A proline, the first of two in a row on a target loop, offered the binder a small nonpolar ledge beside a site of strands and charged side chains. The target was a CENP-V/GFA domain-containing protein from Trichoderma, possibly one domain of it, and the binder was a 63-residue minibinder. All structures and outcomes here were computed, and none was measured in an assay.

Target: MAQVQDQPIRRTYKGSCHCGAFAYEIDLTELKTVVDCDCSFCSRKGNLYFLTSKEDNFRVVKGSEESLTSYTFGPGNKIHKFCPNCATSMLSRMPNGPPHLQLLLNVRAIQGIDINRIGRRNIFNSKLDPQYAPPTHKGDVPSSIEGGQLYTGSCHCGAVTVAVSCKPLESGEERIAECSCDICQRNACVWISPNFENVVLSGSEDAIGRYVLTDGLTSKVFCHTCGVNMSSFRNELSEEEILQLTEQDVQAYRRGRARCPINVRTLHGVDVGKLKKIMNKVIPCRLHL

Starting binder: MDFEFTKKDGKYIFKAKNAKDLKIIDDDIDYDEDDDDVVIEFDEDDDNALADAYIFIIAWLQQ

Computed backbone of the complex, before any changes:
């Protein structure tokens, strides 16, 4: 082949929320850099943004953008949109942005992208939002543990709050895990798995969104208003349903019922980037099995 | 809008007047902080060009 191309090659990529209710296509040149923003919202969601232009030809192929829940805060320069069913962050719009910078895509929702092979441009927007005060916890203090520390946290808007007693996160004694499954990759969650008695999650019924995973065993808990992922828990099964499980799955079920995984990104005062984390490769709702 | 952001001849161009109080909080971006008027060009071929331009735009919109 002797021909040299003068124009960048575009490939069609597909993005979707985990539940599949919203999906889009986009025609991208090679993805070389994503934006990693540390503002009060992005630090809690863990989004990585690809900055798009009209030449990229964003198009919805399933559902509608109007069906996504919109969230804004502060001066309102970004409208963050997430799936109200599964909490996947899909995109953000900048309506007051210039023509070449009005649509930001959450790369974690795009299929076929290895984010570990893409350059990251760290953006320190946390220094531009000094008026954000982390919401205070709105519930009881959980049981303490010996040698432990109390952490409090919240979603971004404060409608859902959490308090956790666990070993100091920087000590290395707490097992801190990321998960490679489809939903945890989309949500960028960082998990600790304390016992239920060491956690208090607080929010009204209307504030708490629940997404039941396909296997029926696990539910993800998120703030219905701002889309921040708070917790993961093992659903209770009937005796008949337990009898249908393999021995391995029964053991995982019993361990999961004793625990209440919490997304560390929601805990106030924690620098998630400095924590020693492991990668769970198999089952997100069971994190360490 | 008190700034312009355009794409011309393989470059992204950010222009703003009265940018004296603009705070760019990023060690990797070099511009003359003493000028009231700012013109910054970003080569489209630079992997970070649009992300660097985003830093200026979001700082402007949030001040």
């Amino acid at each position: 082949m002797a021909q040299v191309q003068d124009q960048p090659i575009r490939r069609t990529y597909k993005g979707s929320c985990h539940c599949g209710a919203f999906a889009y296509e986009i025609d991208l040149t090679e993805l070389k850099t994503v934006v990693d923003c540390d503002c009060s919202f992005c630090s809690r969601k863990g989004n990585l943004y690809f900055l798009t232009s009209k030449e990229d030809n964003f198009r919805v192929v399933k559902g509608s953008e109007e069906s996504l829940t919109s969230y804004t805060f502060g001066p309102g320069n970004k409208i963050h949109k997430f799936c109200p069913n599964c909490a996947t962050s899909m995109l953000s719009r900048m309506p007051n942005g210039p023509p070449h910078l009005q649509l930001l895509l959450n790369v974690r929702a795009i299929q076929g992208i290895d984010i570990n092979r893409i350059g990251r441009r760290n953006i320190f927007n946390s220094k531009l939002d000094p008026q954000y005060a982390p919401p205070t916890h709105k519930g009881d203090v959980p049981s303490s543990i010996e040698g432990g520390q109390l952490y409090t946290g919240s979603c971004h808007c404060g409608a859902v709050t959490v308090a956790v007693s666990c070993k100091p996160l920087e000590s290395g004694e707490e097992r801190i895990a990321e998960c490679s499954c489809d939903i945890c990759q989309r949500n960028a969650c960082v998990w600790i798995s304390p016992n239920f008695e060491n956690v208090v999650l607080s929010g009204s019924e209307d504030a708490i969104g629940r997404y039941v995973l396909t296997d029926g065993l696990t539910s993800k808990v998120f703030c219905h208003t701002c889309g921040v992922n708070m917790s993961s828990f093992r659903n209770e099964l009937s005796e008949e349903e337990i009898l249908q499980l393999t021995e391995q799955d029964v053991q995982a079920y019993r361990r999961g019922r004793a625990r209440c995984p919490i997304n560390v990104r929601t805990l106030h005062g924690v620098d998630v980037g400095k924590l020693k984390k492991i990668m769970n490769k198999v089952i997100p709702c069971r994190l360490h099995l | 809008m008190d700034f312009e952001f355009t794409k011309k001849d393989g470059k992204y161009i950010f222009k703003a007047k009265n940018a004296k109080d603009l705070k760019i909080i990023d060690d990797d971006i070099d511009y003359d902080e003493d000028d009231d008027d700012v013109v910054i060009e970003f080569d489209e071929d630079d992997d970070n060009a649009l992300a660097d331009a985003y830093i200026f735009i979001i700082a402007w919109l949030q001040q």

The binder's first strand lay against that proline, Pro98, while its second helix reached the target's Thr33, Leu51 and Ile123. Each candidate was built on the incumbent, the best design so far, and compared with it. Swapped residues are the binder's, and the partners they touch are the target's.

The first candidate was Asp26Glu/Ile55Leu. Asp26, in the first helix, formed a salt bridge with Arg121, and Ile55, in the second, rested on Ile123. Modeling suggested that the binder lost affinity. No reliable pose emerged, so contacts could not explain the loss.

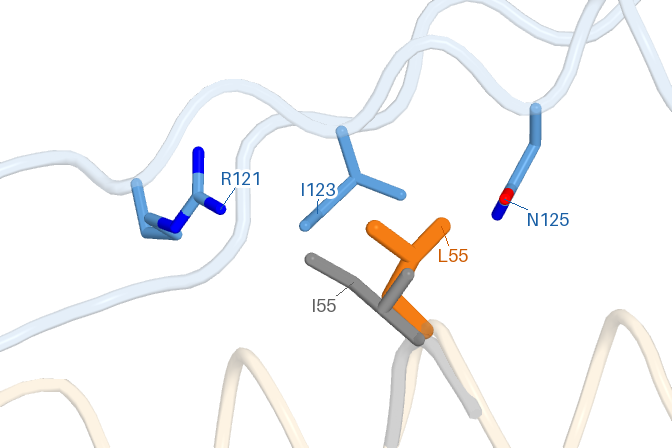
Ile55Leu near the target's Arg121, Ile123 and Asn125, with the old side chain gray, the new one orange and target residues blue. These views use one predicted model apiece and draw its polar contacts as dashes; the text counts only contacts that most of the models share.

Asp47Asn changed a second-helix residue that formed a salt bridge with Lys32 and hydrogen-bonded through its backbone to Thr33. The variant was predicted to outperform the incumbent, and replaced it. Asn47 lay against both residues and hydrogen-bonded to their backbone. An amide can donate hydrogen bonds where a carboxylate cannot, which probably suited this stretch.

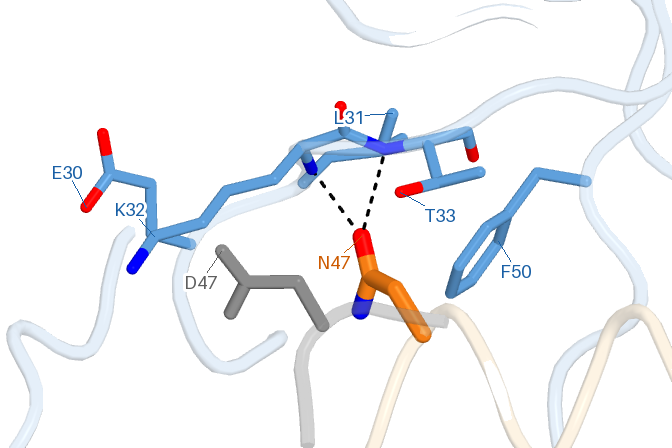
Asp47Asn near the target's Lys32, Thr33 and Phe50, with the old binder laid onto the new pose.

Next came Ile29Leu/Ile58Leu. Ile29, in the first helix, grazed Arg121, and Ile58, in the second, leaned on Lys78. Predicted binding was diminished. Leu29 still only grazed Arg121, while Leu58 moved to Asn125. Shifting the branch point may have spoiled the fit, though neither swap was tested alone.

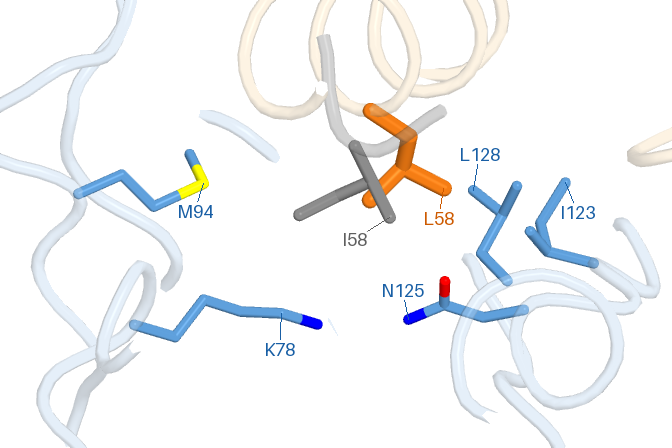
Ile58Leu with the target's Lys78, Ile123 and Asn125.

Asp26Glu/Asp28Trp altered two first-helix aspartates, both salt-bridged to Arg121. The pair was a predicted gain for binding and was carried forward. The pose shifted, leaving Glu26 without a steady partner and Trp28 against Lys127 and Leu128. The new packing or the shift may have helped, and those salt bridges appeared dispensable.

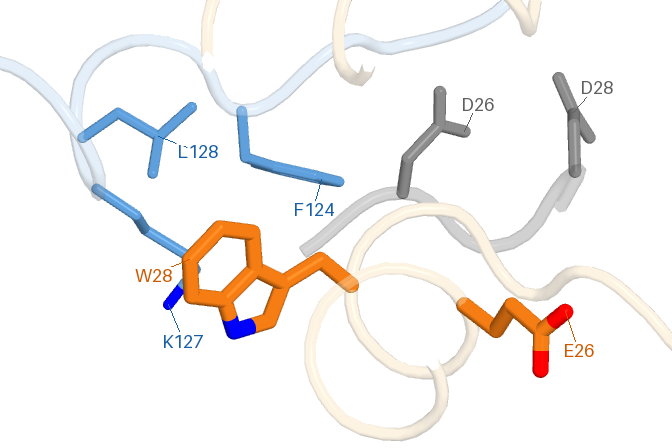
Asp26Glu/Asp28Trp with the target's Phe124, Lys127 and Leu128, the old binder laid onto the new pose.

In the shifted pose, Phe5 of the first strand covered Pro98 and Pro99, while Asn47 touched Phe50 and hydrogen-bonded to Thr29. With Phe5Tyr/Asn47Ser swapped in, the binder was predicted to end up weaker. Tyr5 kept both prolines and hydrogen-bonded to the Pro99 backbone, a bond the binder's Tyr12 lost. Ser47 bonded to the backbone of Lys32 and Thr33 but left Phe50. Either exchange could have been the cost.

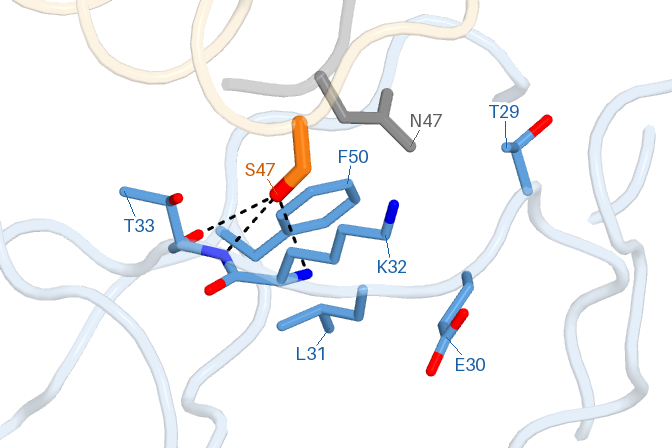
Asn47Ser with the target's Thr29, Lys32, Thr33 and Phe50.

Phe5Asp/Leu50Met/Leu61Ile changed the ring over the prolines and two second-helix leucines, Leu50 on Leu101 and Leu61 on Asn77, Asn96 and Gly97. Modeling suggested a large loss of affinity. The pose moved: Asp5 added hydrogen bonds to His100, Met50 turned to Phe50, Leu51 and Thr52, and Ile61 lost Gly97. A carboxylate was plausibly a poor partner for proline rings, but the three effects could not be separated.

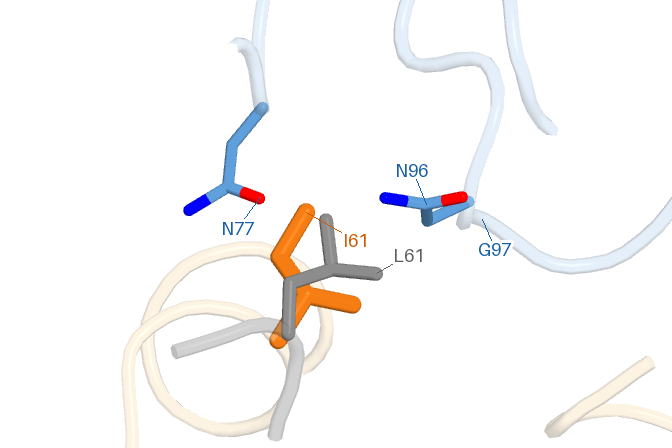
Leu61Ile with the target's Asn77, Asn96 and Gly97.

Tyr12Phe/Glu44Arg/Asp45Glu followed. Tyr12, in the second strand, touched Ser53, Pro98 and Leu101 and hydrogen-bonded to the Pro99 backbone. In a binder loop, Glu44 bonded through its backbone to Ser53, and Asp45 paired with Lys54. The variant was expected to underperform the incumbent. Phe12 kept only Leu101, Glu45 paired with Arg10, and Arg44 paired with Glu55 but also approached Arg10. That repulsion, or the lost hydroxyl, may have outweighed the new salt bridges.

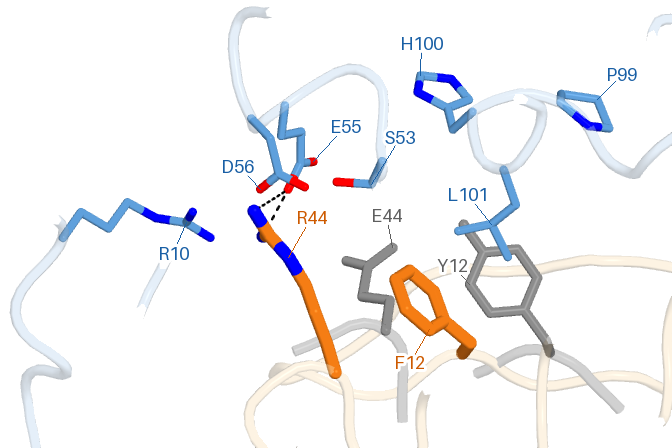
Tyr12Phe/Glu44Arg with the target's Arg10, Ser53, Glu55, Pro99 and Leu101.

Trp28Asn/Ile55Val/Gln62Arg was examined next. Trp28 lay on Lys127 and Leu128, Ile55 touched Ile123, Asn125 and Leu128, and Gln62, at the end of the second helix, hydrogen-bonded to the Leu128 backbone. Computed binding fell. Asn28 moved toward Arg121, Ile123 and Phe124, Arg62 formed a salt bridge with Asp129, and Val55 reached only Ile123. Thinner packing around Leu128 was one possible cause.

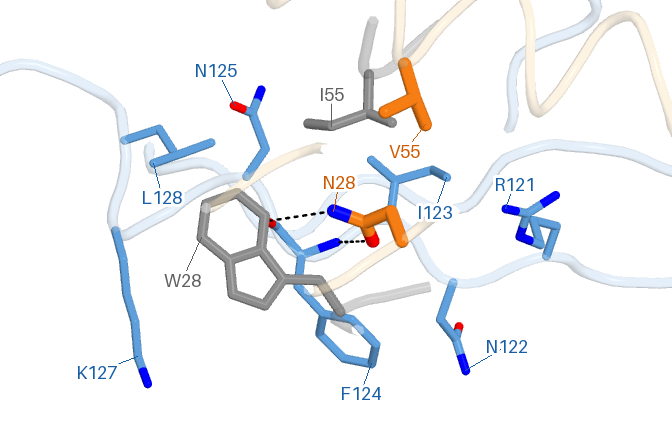
Trp28Asn/Ile55Val with the target's Arg121, Ile123, Phe124, Lys127 and Leu128.

Tyr12His/Trp28Gln/Gln62Arg revisited the tyrosine beside the proline loop, the tryptophan on Lys127 and Leu128, and the glutamine bonded to Leu128. It was a predicted gain for binding and became the incumbent. Arg62 kept the backbone hydrogen bond and added packing and a salt bridge with Asp129. His12 held Ser53 and Leu101, and the binder's Phe14 settled onto Pro98 and Leu101. Gln28 only brushed Leu128, so tryptophan was evidently not required. Arg62 may have contributed, but it had also appeared in the previous, losing candidate.

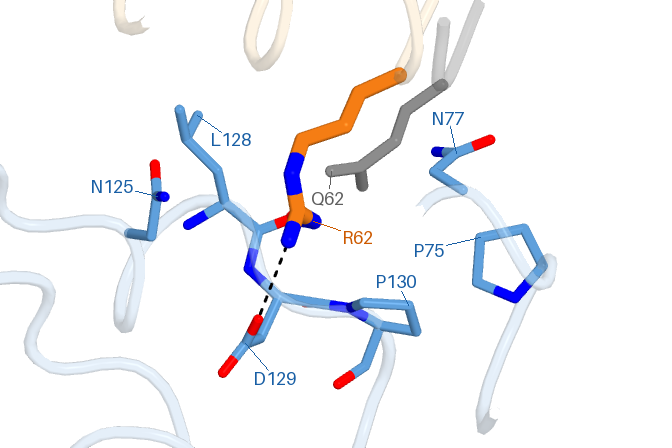
Gln62Arg with the target's Asn125, Leu128 and Asp129.

Arg62Phe replaced the arginine engaging Leu128 and Asp129. With it swapped in, the modeled binder ended up much weaker. Phe62 lay against Pro75 and Leu128 but made neither the hydrogen bond nor the salt bridge. This lone swap suggested that nonpolar packing could not replace those polar contacts.

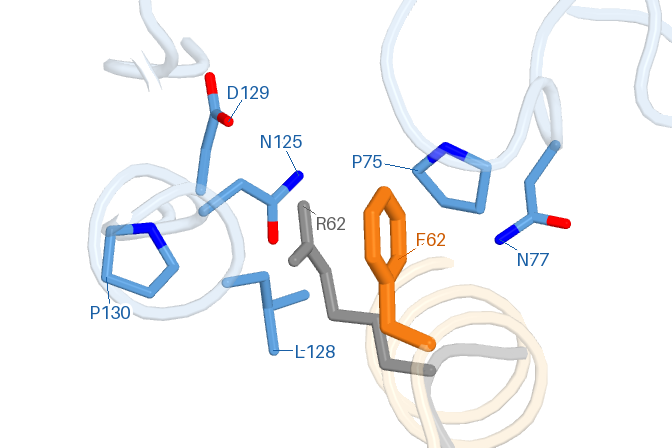
Arg62Phe with the target's Pro75, Leu128 and Asp129.

Phe5Ile exchanged the ring on Pro98 and Pro99 for a branched chain. Modeling suggested a steep drop in affinity. Ile5 reached only Pro98, and the binder's His12 lost Ser53 and Leu101. Aromatic faces stack well on prolines, and this one may also have steadied the neighboring strand.

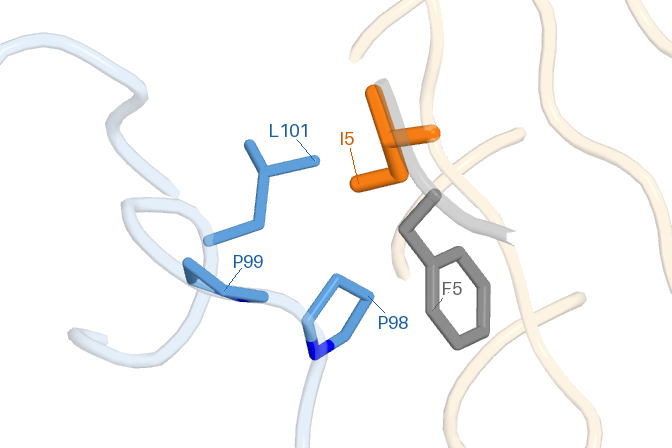
Phe5Ile with the target's Pro98, Pro99 and Leu101.

Asn47Asp/Arg62Phe changed Asn47, then touching Leu31, Lys32, Thr33 and Phe50, along with the arginine paired with Asp129. The variant was predicted to fall far below the incumbent. Asp47 left the Lys32 and Thr33 backbone for Thr52, Ser53 and Lys54, and Phe62 again made no polar contacts. Because Arg62Phe alone had been so costly, the share due to Asp47 was unclear.

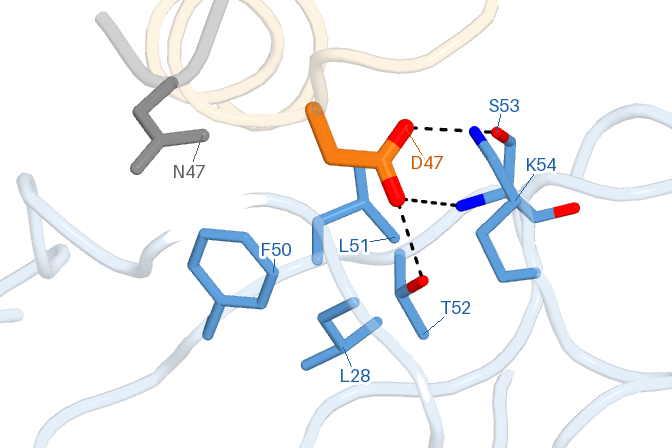
Asn47Asp with the target's Phe50, Thr52, Ser53 and Lys54, the old binder laid onto the new pose.

Phe14Tyr/Ile57Thr/Leu61Ala involved three nonpolar residues. Phe14, in the second strand, touched Pro98 and Leu101. In the second helix, Ile57 touched those two and Met94, while Leu61 met Asn77 and Asn96. Predicted binding was greatly diminished. With no trustworthy pose, contacts offered no explanation, though smaller or more polar side chains may have undermined this hydrophobic cluster.

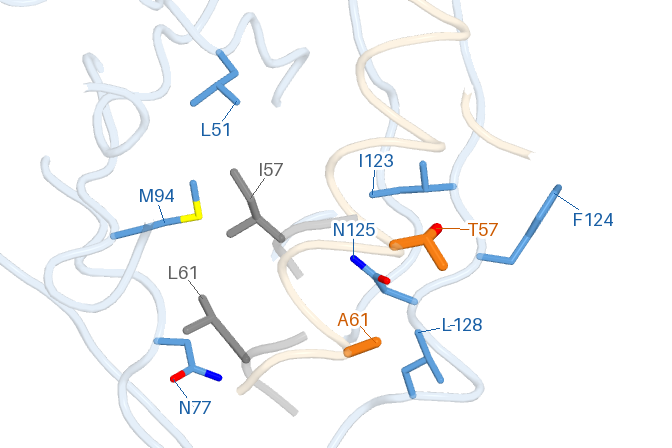
Ile57Thr/Leu61Ala with the target's Leu51, Asn77 and Met94, the variant laid onto the earlier design's pose.

Asn48His changed a second-helix residue hydrogen-bonded to Thr33. It was computed to be roughly binding-neutral, and the incumbent stayed. His48 only skimmed Thr33 and Arg121, suggesting that the lost bond had counted for little.

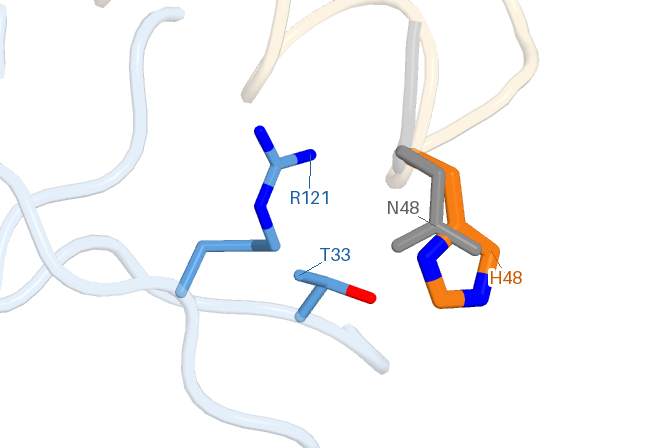
Asn48His with the target's Thr33 and Arg121.

Phe5Met put a flexible chain in place of the ring covering Pro98 and Pro99. With it swapped in, the binder was predicted to be far weaker. Met5 scarcely reached either proline, and the binder's His12 and Phe14 lost Ser53 and Leu101, respectively. As with isoleucine, hydrophobicity without a flat ring seemed insufficient.

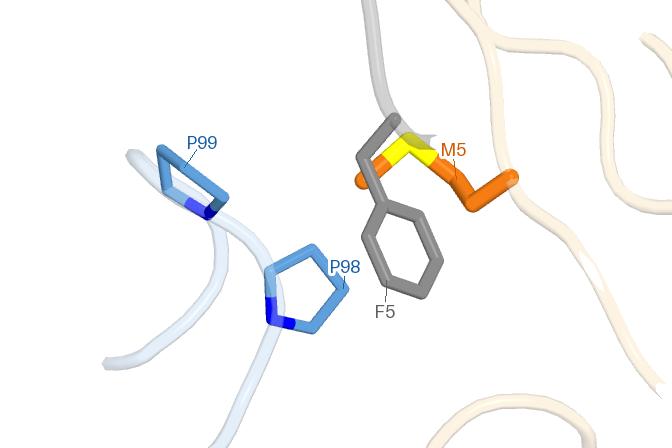
Phe5Met with the target's Pro98 and Pro99.

The best design overall was the incumbent established by Tyr12His/Trp28Gln/Gln62Arg. It differed from the start by Tyr12His/Asp26Glu/Asp28Gln/Asn47 in place of Asp47/Gln62Arg, and was predicted to bind far better, with a confidently modeled interface.

Final binder: MDFEFTKKDGKHIFKAKNAKDLKIIEDQIDYDEDDDDVVIEFDEDDNNALADAYIFIIAWLRQ

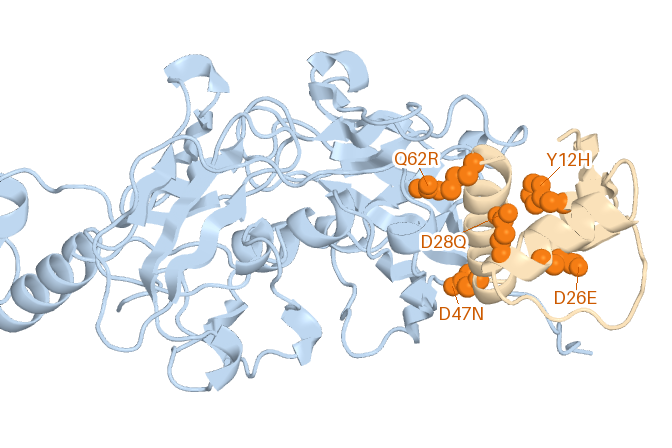
The whole final complex, with the target pale blue, the binder pale orange and side chains that differ from the start as orange spheres.

The predictions favored three features most clearly: phenylalanine at binder position 5 over the target's Pro98 and Pro99, asparagine at 47 along the backbone of Lys32 and Thr33, and arginine at 62 against Leu128 and Asp129. Between them, the binder's Phe14 and Ile57 covered Pro98 and Leu101, and its Tyr54, never varied, lay among Val35, Tyr49, Leu51, Met94, Leu104 and Ile123 while hydrogen-bonding to Lys78. The binder's Ile55, Ile58 and Leu61 completed that face, and its acidic 44 and 45 met the target's Lys54 and Arg10. Changes to these supporting positions lost only in combination, so the case for each was weaker. Position 48 tolerated histidine, and 26 and 28 needed no salt bridge to Arg121. The predictions argued against aliphatic chains at 5, aspartate at 47 and phenylalanine at 62, and more tentatively against a positive charge at 44 or smaller side chains along the second helix's nonpolar face.